# Designing a minibinder against a bacterial carbohydrate-binding domain

The binder covers a mostly greasy surface on a carbohydrate-binding domain-containing protein from Bacteria. At its centre is an exposed strand near the start of the target chain, flanked by loops and a short helix. The binder is a 65-residue minibinder that lays its own last strand along that edge.

Target sequence: MSSIIPNTAFFLFTFHCAKQKSEIKIDGNLSEWDKSNIVPDLMHLSGQKPFADVYFSWDYDNLYIGWDVPSKNTPVEVDLIRFWTKDCMELWLDLRNEKPSRRYNEHCHHFFLLPKGNKSNAELAAVGECREPGASIQDTIYDHKEIEIASIIRKNGYSVEARIPQSVIPTYDPSNFPKIGFNYHINNTDRKAQWWSCGTDFLRHIDPSTWGTIELIDND

Starting binder sequence: MKFLIVDIEDLEELKEGERKSVDGILLEDGTSREVRGTLYKKNNKYRVKASDTDAKLIILEKLEQ

Backbone model:
Amino acid sequence: MSSIIPNTAFFLFTFHCAKQKSEIKIDGNLSEWDKSNIVPDLMHLSGQKPFADVYFSWDYDNLYIGWDVPSKNTPVEVDLIRFWTKDCMELWLDLRNEKPSRRYNEHCHHFFLLPKGNKSNAELAAVGECREPGASIQDTIYDHKEIEIASIIRKNGYSVEARIPQSVIPTYDPSNFPKIGFNYHINNTDRKAQWWSCGTDFLRHIDPSTWGTIELIDND
Amino acid sequence: MKFLIVDIEDLEELKEGERKSVDGILLEDGTSREVRGTLYKKNNKYRVKASDTDAKLIILEKLEQ
């Protein structure tokens, strides 16, 4: 039988994400993250190999994202302005998960997270937000101070943790809208990339209908 | 961690308290393969097994709907 997923671009994937039960310290150390919060690797379905372990979690006041790059051949490098060209995660969220809507609206967010390059201290992690599709310099926040972020840079790898509070994502309302449109893209200076539900074949940065879905689950 | 990808249509067909065999894609240890699994519905929630072990559900939906 041919593969039942011969081209993932024609499919929507939904992953169930358990609620965070204990406080996460944002210090770059991912050891406290529950394995149940691992974002499943879908790249193997398209013949690509992942290089990062990605975690997502939530509570009623925050979203949490983290990733670990356990093995890396090149030093960590960043470019705060052209963030997509070096070591960086881009994260797309649609707080309403409106499918098949193609419109980027007030529920949509595009964050970029860097393992270093903070404007106040270049050795610290940085986080910003593109307020418009297409990453316009005029519409980009390069120092998003309300987002707590931290990293650990190792000789041959790195990890990053971030907490995105409701104040940054003001339409976040998991009680009434527990499905979140979700995608990420991690660029690696080892000449690798990793994504979740939609790779570079689509205009993922401007079309939220191409993003997959995380359903926020409270099993309490 | 094991994940089983199951078509949304299989979920929609299942009634509370029922189980059914489903075709799925098992994601395990950086690999993927086609398997038969079991889908359960209890308390309006879904659980899945790949062969004889629990897995986490990933729901697959064709975008043409």

The target strand runs from F11 to H16. Binder residues I59, E61 and L63 pair with it backbone to backbone, at T14, L12 and F10. Beside them, binder I58 and L60 rest on target F13, and binder K62 lies against target F11. Binder F3, I5, I25 and L27 widen the greasy contact towards target P40, L45, I4 and I5. At the rim, binder K45 hydrogen-bonds to target N219, and K56 to the backbone of target H16 and S36.

Nothing here has been measured in a lab: the structures are computed, and so is every outcome, judged from how well a structure prediction model rates the interface. Each step changes the working design, meaning the best one so far.

## Step 1: K45->D + K62->R

Two replacements on the binder's strands. K45 hydrogen-bonds to target N219, while K62 lies along the ring of target F11.

Against the target, the K45->D + K62->R variant is predicted to perform on par with the working design, which is kept. D45 comes only marginally near N219, and R62 still covers F11. Arginine keeps the positive charge and length of lysine, which probably explains why position 62 tolerates it; the bond to N219 may matter little.

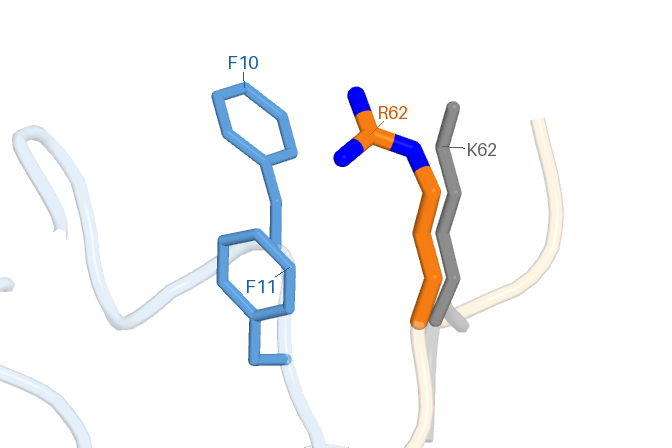
K62->R in the binder, with the old side chain in gray, the new one in orange and target residues F10 and F11 in blue. Only one of the repeated predictions is pictured each time, with dashes for its possible hydrogen bonds; the discussion ignores those that don't recur across predictions.

## Step 2: E61->L

E61 sits mid-strand, where its backbone pairs with the backbone of target L12. The replacement swaps a charged side chain for a greasy one.

The complex between the target and the E61->L variant is predicted to bind far less tightly than the working design, so the replacement is dropped. The model cannot place this variant with confidence. Since any residue's backbone could in principle make the L12 pairing, the known contacts don't explain the drop; losing the charge is one possible cause.

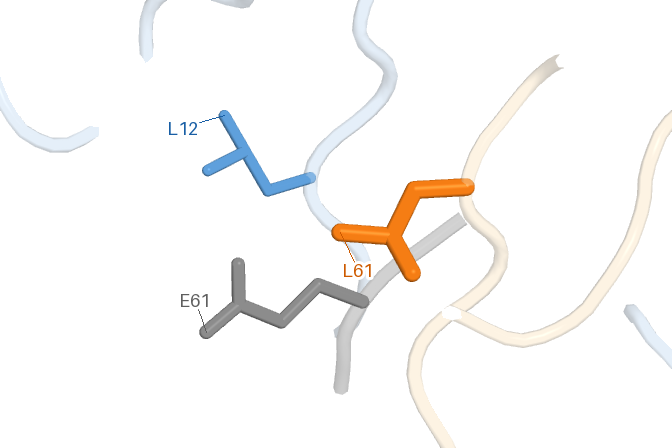
E61->L laid onto the earlier design's pose, beside target L12.

## Step 3: E34->Q + I59->M

E34, on the binder's third strand, only grazes target I4. I59 pairs through its backbone with target T14 and also rests its side chain there.

The model says E34->Q + I59->M weakens the predicted interface with the target, and the working design stands. The new contacts can't be read reliably. Methionine is greasy like isoleucine but more flexible, which may suit a strand less well, though the two replacements aren't separated.

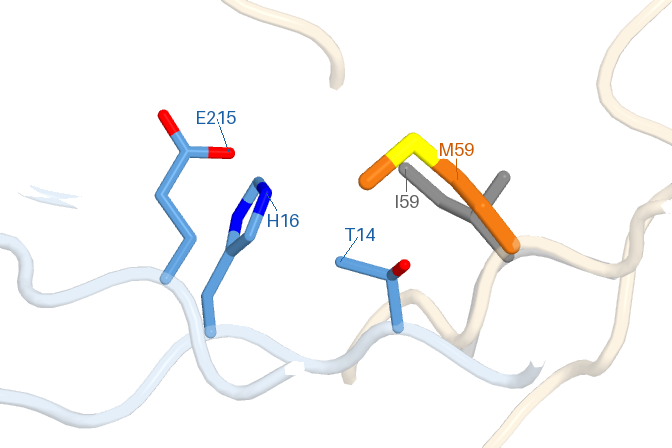
I59->M in the binder, with target T14, H16 and E215.

## Step 4: L27->H + K45->R

L27 is a greasy contact on the second strand, set against target L45. K45 again starts from its hydrogen bond to target N219.

Against the target, the L27->H + K45->R variant is predicted to perform far worse than the working design, which remains unchanged. No reliable arrangement of the complex emerges. Putting polar histidine beside a leucine is a plausible cause, since R45 keeps the charge of lysine, but the pair was only tried together.

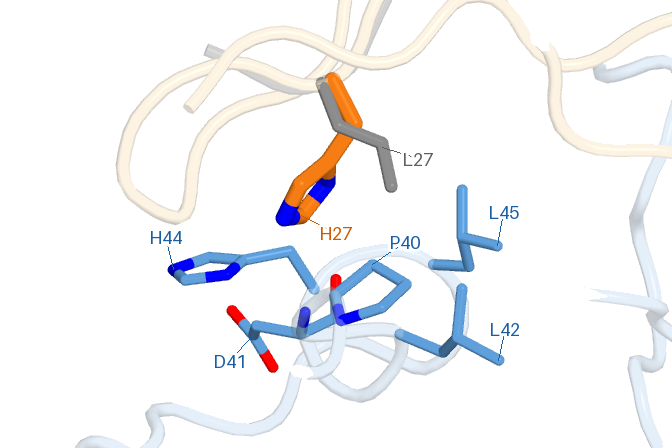
L27->H laid onto the earlier design's pose, near target P40, D41, L42, H44 and L45.

## Step 5: G30->L + E34->L

G30 lies in a binder loop, where its backbone hydrogen-bonds to target H44. E34 still has only a glancing contact with target I4.

The complex between the target and the G30->L + E34->L variant is predicted to bind less tightly than the working design, and neither replacement is kept. L30 holds the backbone bond and adds contact with target H44 and P50, while L34 gains nothing clear. The added contacts therefore don't explain the result; a loop that prefers flexible glycine might.

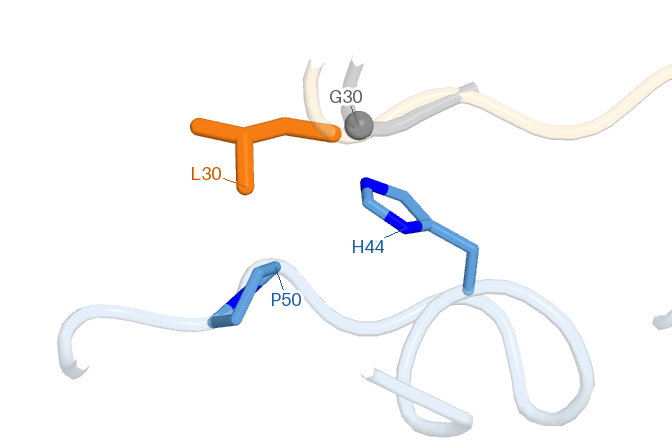
G30->L in the binder loop, with target H44 and P50.

## Step 6: L57->A

L57 is on the last strand and makes only slight contact with target T14 and H16. The replacement trims it to a small side chain.

The model says L57->A greatly weakens the predicted interface with the target, so leucine stays. The variant's position on the target is uncertain. Such slight contacts hardly account for so large a loss; the missing bulk may matter more to the binder's own packing.

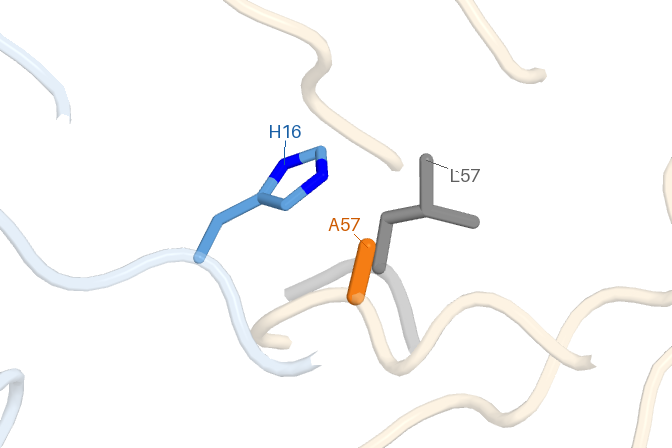
L57->A in the binder, with target H16.

## Step 7: I5->N + I59->E

I5, on the first strand, packs against target F13 and L45. I59 pairs with target T14 and covers it.

Against the target, the I5->N + I59->E variant is predicted to perform far worse than the working design, which carries on as before. The model finds no dependable fit. Both replacements put polar groups where greasy ones had been, and asparagine facing F13 and L45 is likely to be unfavorable; which one does more harm is unknown.

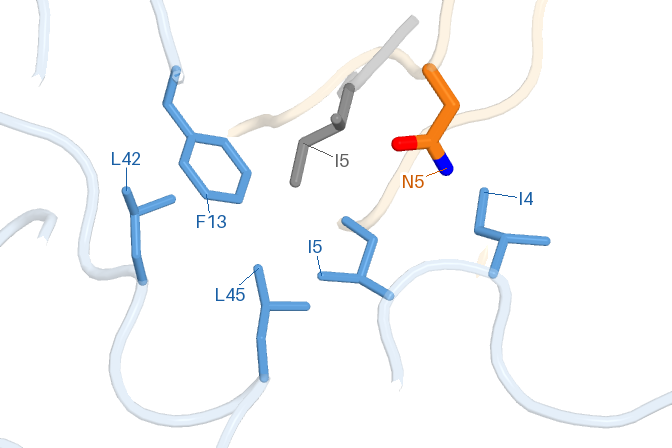
I5->N laid onto the earlier design's pose, around target I4, I5, F13, L42 and L45.

## Step 8: L63->R

L63 follows the last strand. Its backbone pairs with target F10, and its side chain touches F10, F11 and L12.

The complex between the target and the L63->R variant is predicted to bind more tightly than the working design, so R63 is carried forward. The backbone pairing and the old contacts remain. The arginine side chain also hydrogen-bonds to the backbone of target A9, F11 and T210, and reaches F202 and T210. Its length and charge probably let it serve greasy and polar neighbors at once.

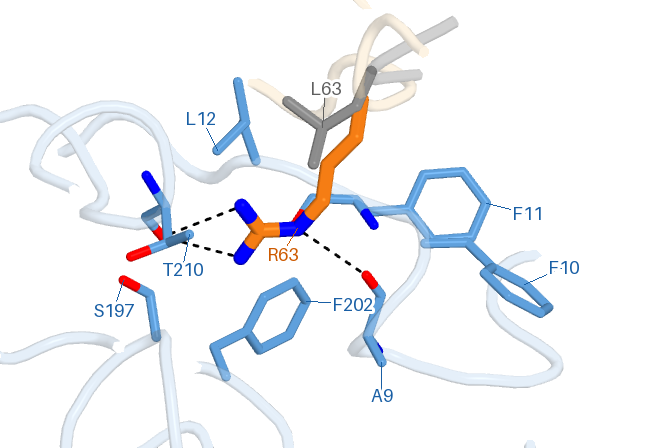
L63->R in the binder, among target A9, F10, F11, L12, S197, F202 and T210.

## Step 9: L57->I + I58->V

L57 has faint contacts with target T14, F15 and H16. Its neighbor I58 packs on target F13 and P40.

The model says L57->I + I58->V leaves the predicted interface with the target intact, and the working design keeps its original pair. I57 settles against H16, and V58 still covers F13 and P40. Both newcomers are greasy and close in size to what they replace, which likely explains the tolerance.

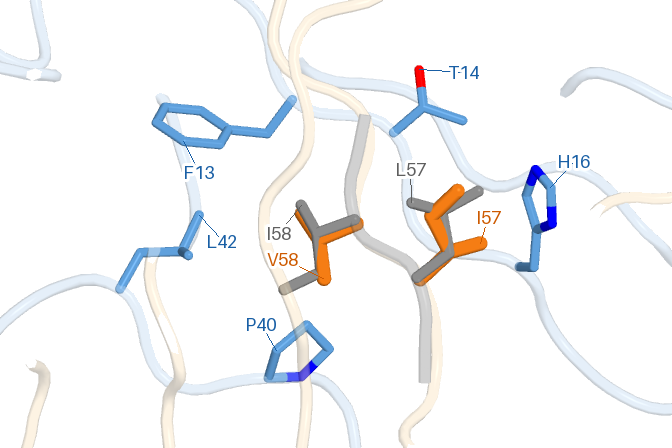
L57->I and I58->V in the binder, with target F13, T14, H16, P40 and L42.

## Step 10: F3->V + E61->S

F3, on the first strand, lays its ring against target F15 and P40. E61 pairs through its backbone with target L12.

Against the target, the F3->V + E61->S variant is predicted to perform far worse than the working design, and both replacements are discarded. Its placement can't be trusted. Valine is smaller than phenylalanine and lacks the ring, while serine removes the charge at 61; either could contribute.

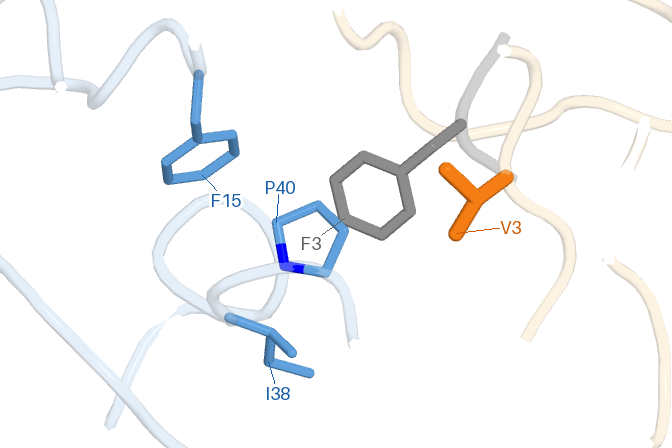
F3->V in the binder, facing target F15, I38 and P40.

## Step 11: I58->V

This step tests I58 alone. It packs on target F13 and P40.

The complex between the target and the I58->V variant is predicted to bind as tightly as the working design, which still keeps isoleucine. V58 holds both contacts, and binder E34 picks up a hydrogen bond to target S2. Losing one carbon from a greasy side chain probably costs little here.

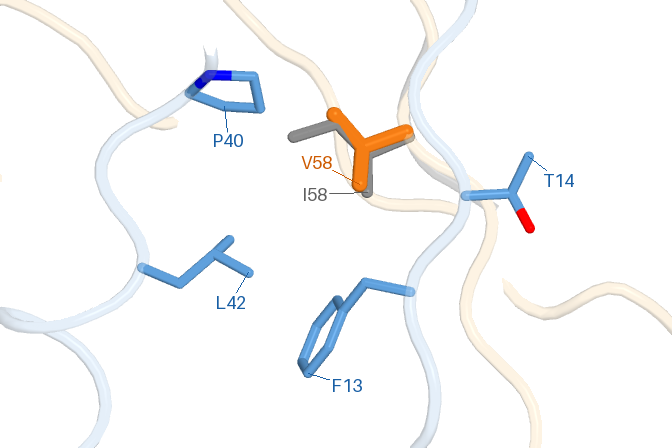
I58->V in the binder, with target F13, T14, P40 and L42.

## Step 12: I5->L + L57->W

Binder I5 packs on target I5, F13 and L45. L57 skims target T14, F15 and H16.

The model says I5->L + L57->W greatly weakens the predicted interface with the target, so the working design is unchanged. L5 keeps F13 and L45 but no longer packs on target I5. W57 packs on H16 and hydrogen-bonds to it. Extra contact evidently isn't enough; tryptophan may be too bulky at 57, though the pair hides each one's share.

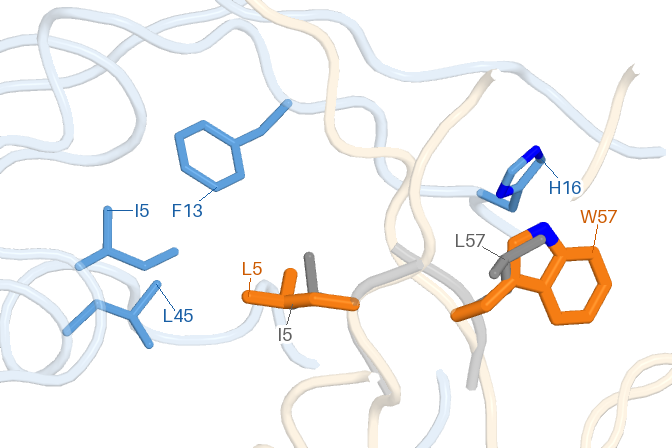
I5->L and L57->W in the binder, with target I5, F13, H16 and L45.

## Step 13: K62->V

K62 lies against target F11, near the end of the last strand. The replacement is shorter and uncharged.

Against the target, the K62->V variant is predicted to perform far worse than the working design, and lysine is retained. V62 still touches F11, and binder Q65 gains contact with target F10. However, binder R63 loses its bond to the backbone of A9, and binder I5 and L60 lose contact with target I5. The missing length and positive charge are the likely problem.

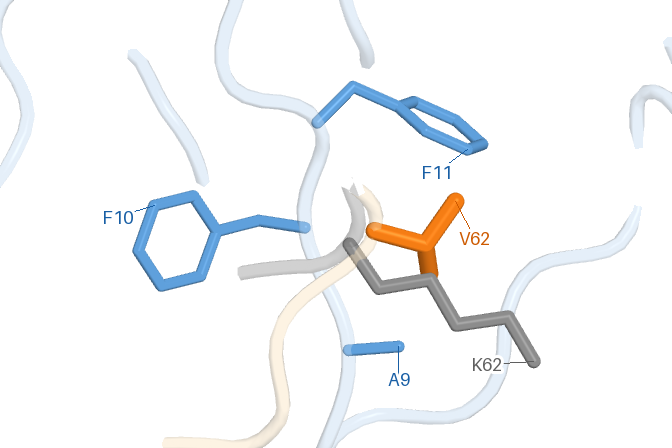
K62->V in the binder, with target A9, F10 and F11.

## Step 14: L27->F + E61->D

L27 now makes light contact with target D41, L42 and L45. E61 still pairs with the backbone of target L12.

The complex between the target and the L27->F + E61->D variant is predicted to bind far less tightly than the working design, which goes on unaltered. The model settles on no clear pose. Phenylalanine is larger than leucine, and aspartate is shorter than glutamate though equally charged; size could matter at either site.

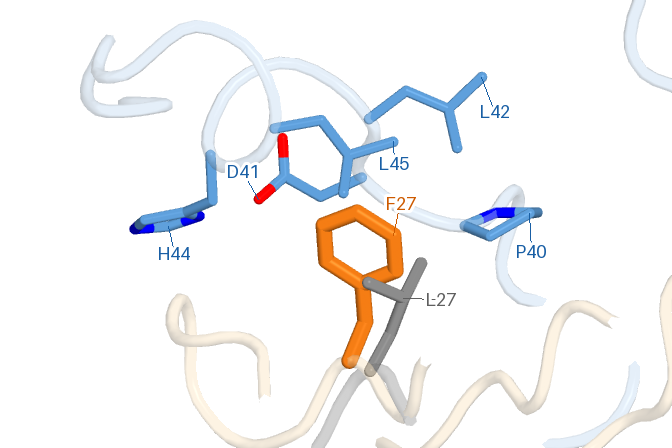
L27->F laid onto the earlier design's pose, near target P40, D41, L42, H44 and L45.

## Step 15: D54->P + L60->M

D54 lies in a binder loop with no lasting target contact. L60 packs on target I5, F11 and F13.

The model says D54->P + L60->M strengthens the predicted interface with the target, and both replacements join the working design. M60 keeps F11 and F13 but trades target I5 for P6. Binder R63 gains bonds to the backbone of target T8 and S197, and binder I25 shifts from I4 to P6. Flexible methionine may fit this greasy pocket well; proline may stiffen the loop. Their shares are unknown.

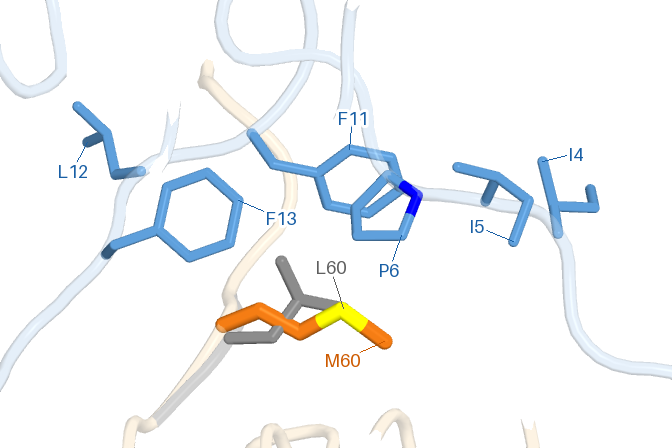
L60->M in the binder, with target I4, I5, P6, F11, L12 and F13.

## Step 16: L57->I + E61->I

L57 brushes target T14, F15 and H16, and E61 pairs with the backbone of L12. Both become isoleucine.

Against the target, the L57->I + E61->I variant is predicted to perform far worse than the working design, so neither is adopted. The complex has no convincing pose. I57 was tolerated alongside V58, which points to the loss of charge at 61 as the likelier cause.

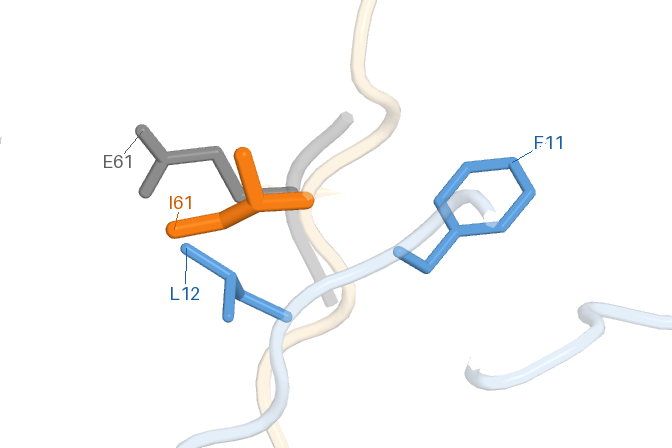
E61->I laid onto the earlier design's pose, with target F11 and L12.

## Step 17: I59->T + M60->Y

I59 pairs through its backbone with target T14. M60 packs on target P6, F11 and F13.

The complex between the target and the I59->T + M60->Y variant is predicted to bind less tightly than the working design, which is left as it is. T59 keeps its pairing. Y60 covers target I4, I5, F11 and F13 but leaves P6, and binder R63 loses its bond to T8. Tyrosine's bulk may disturb the neighborhood, but other contacts appear, so the cause stays open.

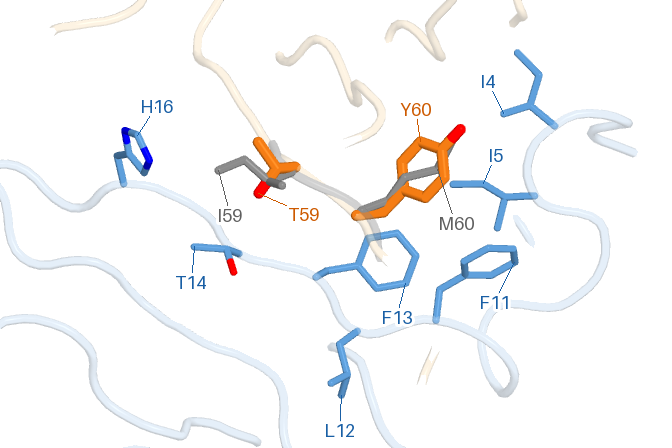
I59->T and M60->Y in the binder, with target I4, I5, F11, L12, F13, T14 and H16.

## The final design

The best design is the one from step 15, carrying L63->R, D54->P and L60->M. It is predicted to bind far better than the start, with a confidently modelled interface.

Final binder sequence: MKFLIVDIEDLEELKEGERKSVDGILLEDGTSREVRGTLYKKNNKYRVKASDTPAKLIIMEKREQ

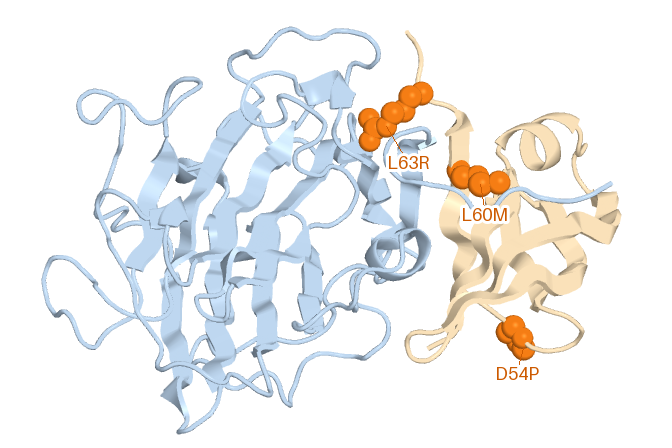
The whole final complex, with the target in pale blue, the binder in pale orange and the side chains that differ from the start as orange spheres.

## What this target wants from a binder

The predictions favor a strand that pairs with target F10, L12 and T14 while greasy side chains cover F11, F13, P40 and L45. Binder position 58 needs a medium-sized greasy residue, and isoleucine and valine serve equally well. Position 60 accepts leucine or methionine, with methionine favored only in company with P54; tyrosine did worse alongside T59.

Position 63 is the clearest opportunity. A long, positively charged arginine can bond to exposed backbone on the target while still lying across its greasy surface. At 62, keep lysine or arginine; valine is a poor choice even though it still touches F11.

Keep glutamate at 61. Leucine alone is predicted to be very harmful, and serine, aspartate and isoleucine all appeared in failing pairs. Keep a medium-sized greasy residue at 57 as well: isoleucine passes in one pair, but alanine fails alone.

Elsewhere the advice is more tentative, because replacements came in pairs. Leaving F3, I5, L27, G30 and I59 alone is the safer course, and polar residues at 5 and 27 look especially risky. K45 seems less critical, since aspartate was tolerated there alongside R62. Above all, added contact is no guarantee: L30 and W57 both touched more of the target in variants predicted to be worse.